The binder covers a surface of the DUF1857-domain-containing protein from Agaricales where a helix, several strands and nearby loops present hydrophobic side chains with polar and charged residues around them.

Target sequence: MSKLSFASSRLVNPPGIEPVITEAQLWAGLQRKVRFPTEFVPAITSCEVISDTGTKVRPSFPSRTTHTLTTHRGQVVRSVSILGGAAAREEVELHEYTIAYFDMPETGNRITNLVSYDEEDRLLLTFSFAGGIPGYDTAASGAARPSAKELNTRIGPAVEHTIQTIRKMLVDGKLA

The starting design was a 70-residue minibinder with two helices, the second making most of the contacts.

Starting sequence: RRRRLRRELEEAEREFREAQREYEEFLREYESSGDDDDDDEEEREELLEKLYILFQYMYYAYYQLQREDR

Computed backbone of the complex, before any changes:
Amino acid sequence: MSKLSFASSRLVNPPGIEPVITEAQLWAGLQRKVRFPTEFVPAITSCEVISDTGTKVRPSFPSRTTHTLTTHRGQVVRSVSILGGAAAREEVELHEYTIAYFDMPETGNRITNLVSYDEEDRLLLTFSFAGGIPGYDTAASGAARPSAKELNTRIGPAVEHTIQTIRKMLVDGKLA
Amino acid sequence: RRRRLRRELEEAEREFREAQREYEEFLREYESSGDDDDDDEEEREELLEKLYILFQYMYYAYYQLQREDR
């Protein structure tokens, strides 16, 4: 069996929750998490941003033409350590308001943070994991994929915690 | 080194599953009671943070094992 992938979504603003997080505020929080993950994950002991292009307008074609196609994407390369463990290099590709791809080039893993809306126009945050999920690598004898409920329970708390951290930052006036 | 990472991942997985059961039990009690106060919200947040920390630890240990295999 190849390595598993899964995505888990949560409502950003469940009914009755205050304050309500806007799309812009959610994206600002995700941008902050990319650059300052220690504020979101207590187990992360250090993060070094190695390079950061910001979300700048870039040409999509070779520069020898006068016509420039622009894209709203950025790149951040960072090195992250957890509880004194070996640093992990992550290459982050940002598509303004919508997507952060976190690539781990040494293994080919990709994590995606995705901002989307459901059919009722409710704001959603989705995290997806490609290239394997801890605890479910090739150990699954009999080839059955774990249930969606089991995978959602494993991954969903990461989404919920991220939303909750952003909401607290709004209350504390830390998220501009 | 690889053996240490594998043991760390196994321990983190065990701790995660225990925390996961604790959180699921909390949610069942929280939803069935219908009572929602500040102490319950704080406990939910604390359990959620615990799960997230353990998941992150598992993921980076898992990543390091994949790295060692390549």

All complexes described here were modelled, so every binding outcome is a prediction and not a measurement. Each variant was made from the working design, meaning the best one up to that point, and all mutations are in the binder.

## Variant 1: F16Y, L48R, L51F, Q64E

As a variant of the starting design, this combination was a weaker predicted binder. In the second helix, Arg48 formed a salt bridge with target Glu160 but gave up leucine's packing against His161, while Phe51 stayed on Pro157. Glu64 traded a hydrogen bond to the target's Ala86 backbone for contact with Ile82. In the first helix, Tyr16 added a hydrogen bond to the backbone of target Arg154. No single mutation could be blamed.

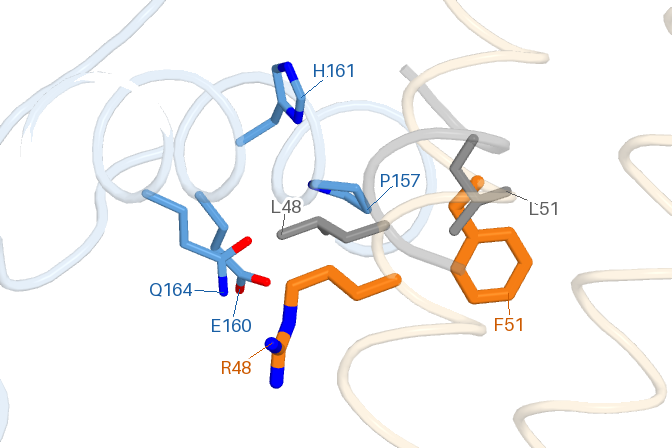
L48R and L51F beside target Pro157, Glu160, His161 and Gln164, with old side chains gray, new ones orange and target residues blue. Here and below, any dashes link polar atoms that lie close in one sampled model; the text goes by what most predictions agree on, which may be fewer bonds.

## Variant 2: Y52L

Y52L against the working design: weaker predicted binding. Midway along the second helix, Tyr52 had hydrogen-bonded to target Lys33 and touched Val41, Ala158 and His161. Leucine retained only the last two, and binder Glu45 also lost its contacts. Nothing appeared to replace the ring's reach.

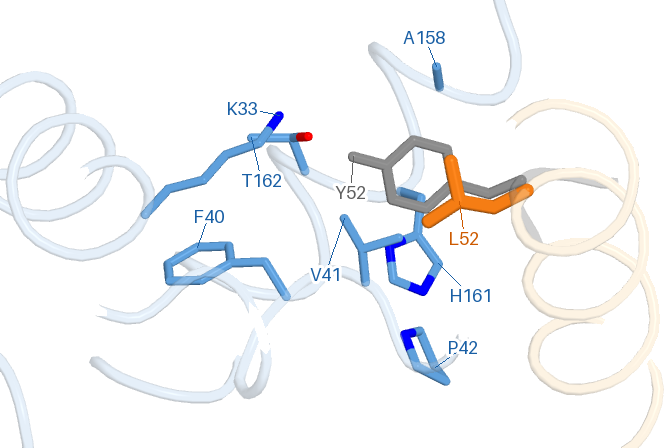
Y52L among target Lys33, Val41, Ala158 and His161.

## Variant 3: D35P, Q56F

Versus the working design, the D35P and Q56F variant was predicted to be about as good a binder. Position 35, in the binder's connecting loop, had no steady target contact with either residue. Phe56 lay against target Val41, as glutamine had. Neither mutation was kept.

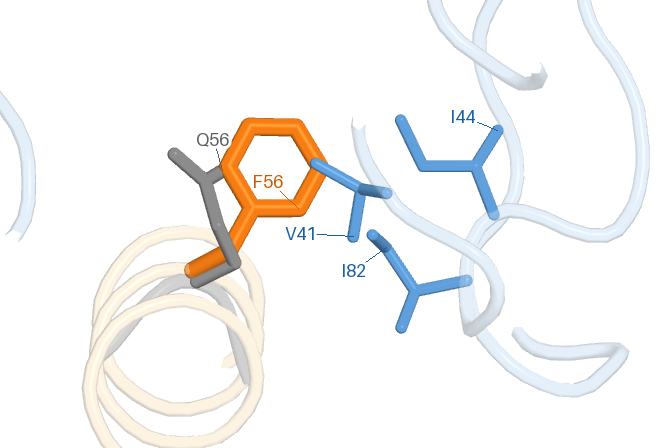
Q56F near target Val41, Ile44 and Ile82.

## Variant 4: Q66S, R67N

With Q66S and R67N in place, predicted binding fell. Near the end of the second helix, Gln66 had hydrogen-bonded to target Asn109 and the Gly131 backbone, whereas serine only grazed Thr107. Asn67 hydrogen-bonded to target Glu106 but lost arginine's salt bridge there and its bond to the Ala87 backbone. The shorter side chains probably could not span this polar patch.

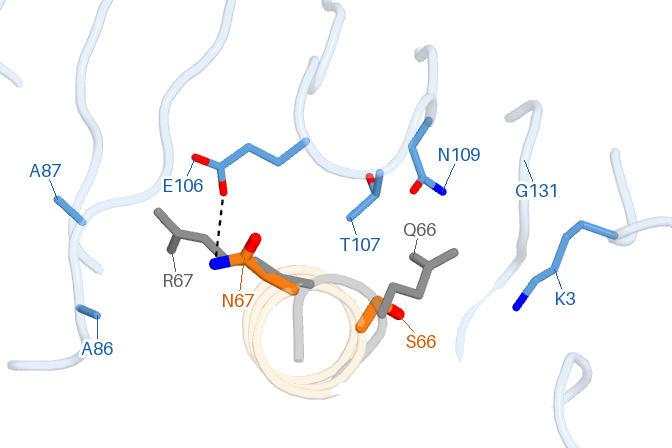
Q66S and R67N with target Ala87, Glu106, Thr107, Asn109 and Gly131.

## Variant 5: L9Y, Y23F

Carrying L9Y and Y23F, the design was modelled as a roughly equally effective binder. Tyr9 packed against target Pro134, which leucine had only brushed, and hydrogen-bonded to the Gly135 backbone. Phe23 lacked the hydroxyl that had bonded to target Glu160. These first-helix changes may have cancelled out, and neither was kept.

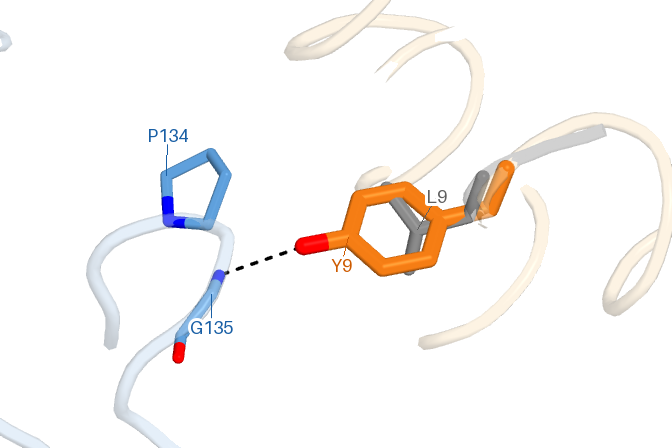
L9Y beside target Pro134 and Gly135.

## Variant 6: Y52R, Y60H

Y52R with Y60H against the working design: far weaker in prediction. The binder could not be placed reliably, so its new contacts were unknown. Both tyrosines had combined hydrophobic packing with a hydrogen bond, Tyr60 lying on target Ile82 and Ala88 and bonding to Glu90. A positive charge near target Lys33 may have hurt, but Y52R was not tested alone.

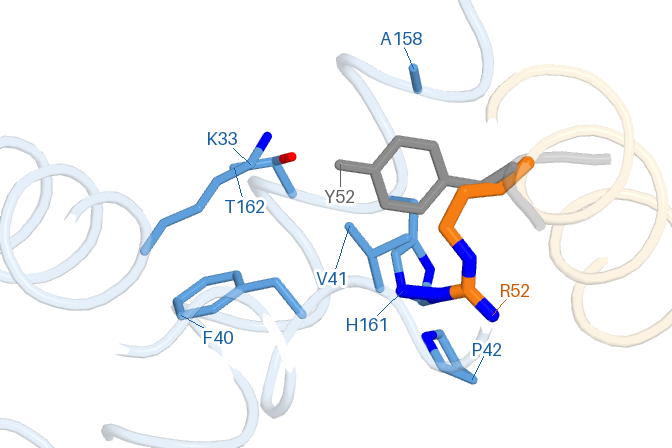
Y52R with target Lys33, Val41, Ala158 and His161.

## Variant 7: E45N

Versus the working design, E45N was expected to bind about equally well. Early in the second helix, Glu45 had touched target Gln164 and formed a salt bridge with Lys168. Asparagine hydrogen-bonded to Gln164 instead, suggesting that the bridge was replaceable. The starting sequence remained the working design.

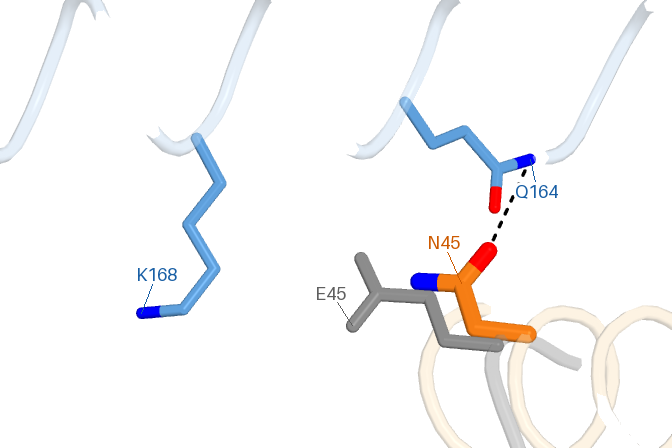
E45N beside target Gln164 and Lys168.

## Variant 8: E45F, Q56F

With E45F and Q56F in place, predicted binding rose, and both were carried forward. Phe45 replaced the salt bridge with packing along target His161, Gln164 and Lys168, whose ring and methylene groups can support an aromatic side chain. Phe56 reached target Ile44 as well as Val41. Since Q56F had made little difference alongside D35P, Phe45 was the likelier cause, although the two may have cooperated.

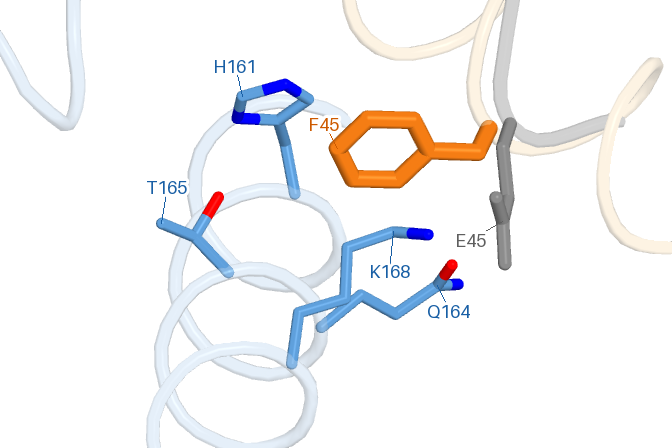
E45F with target His161, Gln164, Thr165 and Lys168.

## Variant 9: Q20K, F56P

Adding Q20K and F56P to the working design gave a far weaker predicted binder. No dependable placement emerged. Gln20 had rested on target Thr153, and Phe56 on Val41 and Ile44. Proline lacks the backbone hydrogen needed within a helix and plausibly disrupted the main binding helix, though Lys20 may have contributed.

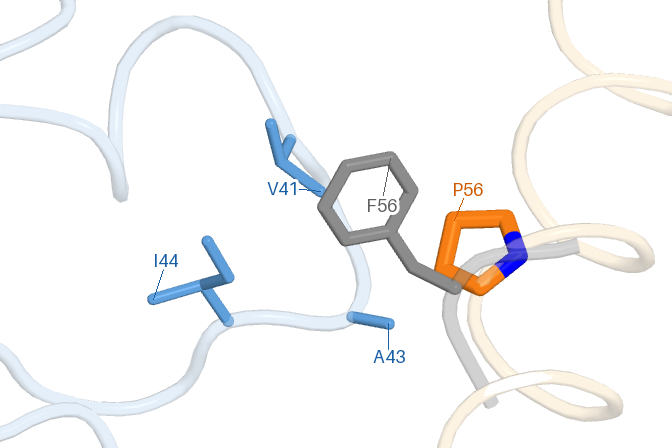
F56P near target Val41, Ala43 and Ile44.

## Variant 10: F16N, F45R

F16N with F45R against the working design: much weaker computed binding. Asn16 exchanged aromatic packing on target Arg154 for a hydrogen bond. Arg45 scarcely reached target Gln164 and left His161 and Lys168, perhaps repelled by the lysine. Binder Glu49 and Tyr52 also lost hydrogen bonds. The costs of removing the two rings could not be separated.

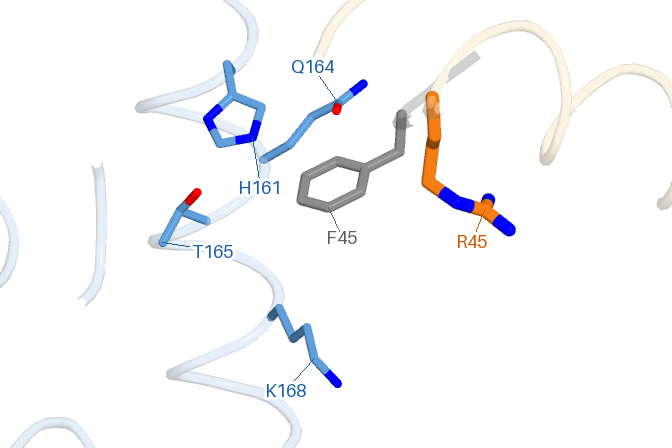
F45R with target His161, Gln164, Thr165 and Lys168.

## Variant 11: Y62L

Versus the working design, Y62L was predicted to be the stronger binder, and it was kept. Late in the second helix, leucine preserved packing on target loop residues Gly132 and Pro134 while dropping tyrosine's contact with Asp137. Binder Phe56 gained target Phe129, and Tyr59 hydrogen-bonded to the target's Ala130 backbone. A wholly nonpolar side chain may have let the helix settle better against this loop.

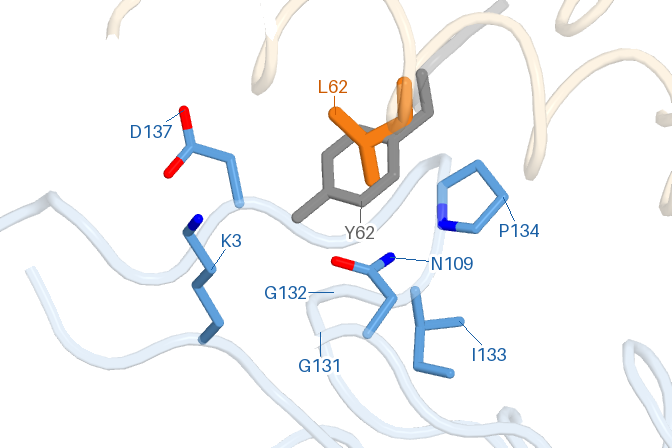
Y62L beside target Gly132, Ile133, Pro134 and Asp137.

## Variant 12: E8R, Y52S

With E8R and Y52S in place, modelled binding rose, and both were retained. Position 8 in the first helix had no steady contact before or after. Ser52 lost target Lys33 and Val41 but kept Ala158 and His161, and binder Phe56 now reached Ala158. Leucine at 52 had kept the same partners and fared worse, so those contacts alone do not explain the gain. Serine may have made room for Phe56, which the leucine variant lacked.

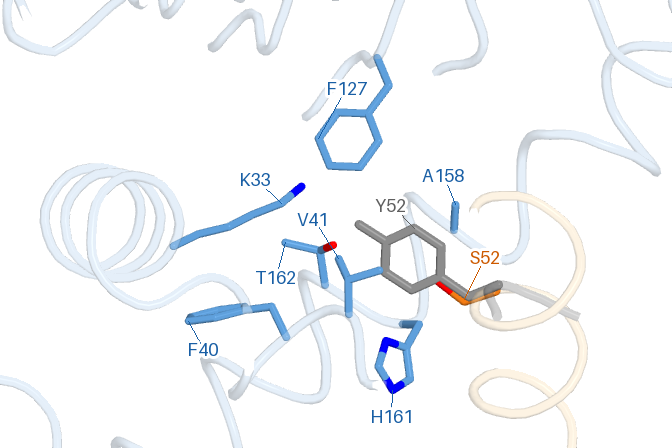
Y52S among target Lys33, Val41, Ala158 and His161.

## Variant 13: R17D, M58F

As a variant of the working design, R17D with M58F was a weaker predicted binder. Asp17 turned a like-charge approach to target Arg154 into a salt bridge, and Phe58 extended methionine's packing from target Pro134 to Gly135. However, binder Glu13 and Glu42 lost their bridges to target Arg154 and Lys168, respectively. Those losses may have outweighed the local gains.

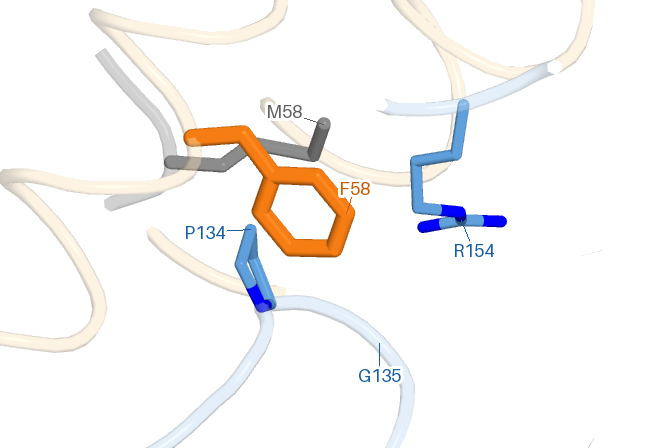
M58F near target Pro134, Gly135 and Arg154.

## Variant 14: R4E, I53S, L62F, Y63L

These four mutations against the working design: stronger predicted binding, and all were carried forward. Ser53 stayed on target Pro42 and hydrogen-bonded to the Ala43 backbone, which isoleucine's side chain cannot do. Phe62 covered target Gly132 through Pro134 without touching Asp137. Leu63 kept target Met104 and exchanged Ala88 and Thr107 for Asn109. Position 4 remained without steady contact, while binder Arg8 gained a bond to the target's Gly84 backbone. The improvement could be credited only to the set.

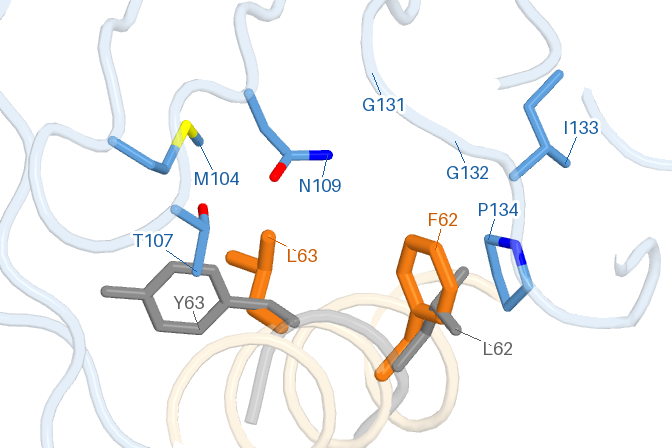
L62F and Y63L with target Met104, Asn109, Gly132, Ile133 and Pro134.

## Variant 15: R8A, R44F, L51F, R67L

Versus the working design, this variant was expected to be the weaker binder. Ala8 lost the bond to target Gly84, and Phe44 lost a salt bridge with target Glu160. Leu67 touched target Glu106 and Thr107, but without arginine's salt bridge or backbone bond. Phe51 again stayed on target Pro157. The lost polar pairings were a plausible cause, although L51F was never isolated.

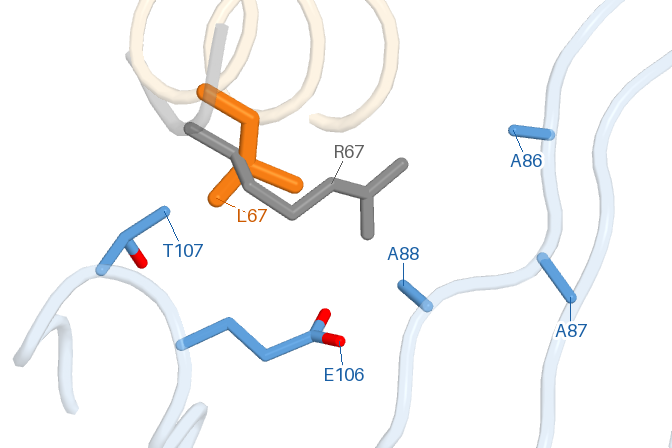
R67L beside target Ala87, Glu106 and Thr107.

## Variant 16: R44K

With R44K in place, predicted binding stayed about level. Lysine preserved the salt bridge from the early second helix to target Glu160, suggesting that either positive side chain served. The working design retained arginine.

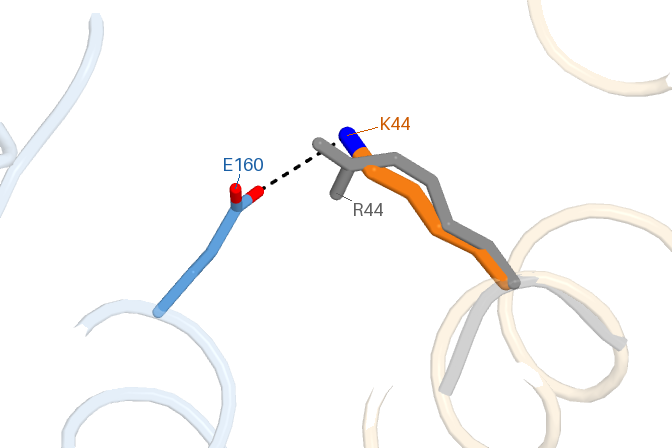
R44K beside target Glu160.

## The resulting design

Variant 14 was the best overall, with a confidently modelled interface and far stronger predicted binding than the start. It carried R4E, E8R, E45F, Y52S, I53S, Q56F, Y62F and Y63L.

Final sequence: RRRELRRRLEEAEREFREAQREYEEFLREYESSGDDDDDDEEERFELLEKLSSLFFYMYYAFLQLQREDR

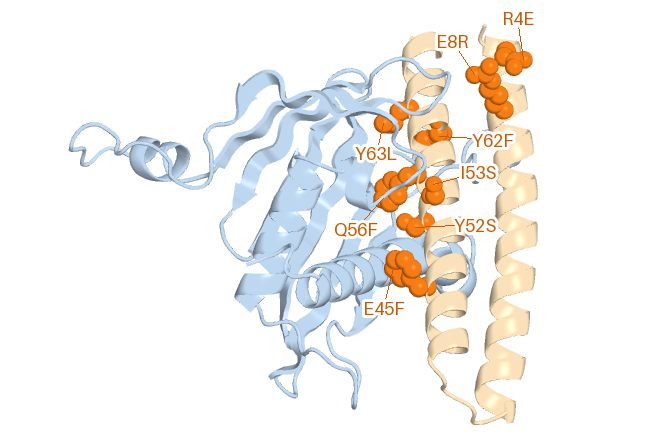
The final complex, with the target pale blue, the binder pale orange and side chains that differ from the start as orange spheres.

## What this target wants

The predictions favored an unbroken second helix with a largely hydrophobic face. Binder Phe45, Leu48 and Leu51 followed the target helix between Pro157 and Lys168. Binder Phe55, Phe56 and Tyr59 gathered around target Phe129, and Tyr60 covered target Ile82 and Ala88. Nonpolar residues suited binder positions 62 and 63. Small serines at 52 and 53 were favored only in combinations, with Phe45 and Phe56 already present.

Around that face, the favored designs kept long polar side chains: binder Gln66 and Arg67 for target Asn109 and Glu106, Glu13 for target Arg154, and a positive residue at 44 for target Glu160.

Although most of the evidence came from combined mutations, the predictions argued against proline within the binding helix, arginine at 45, 48 or 52, replacing the rings at 16 and 60 with smaller polar groups, and shortening the side chains at 66 and 67.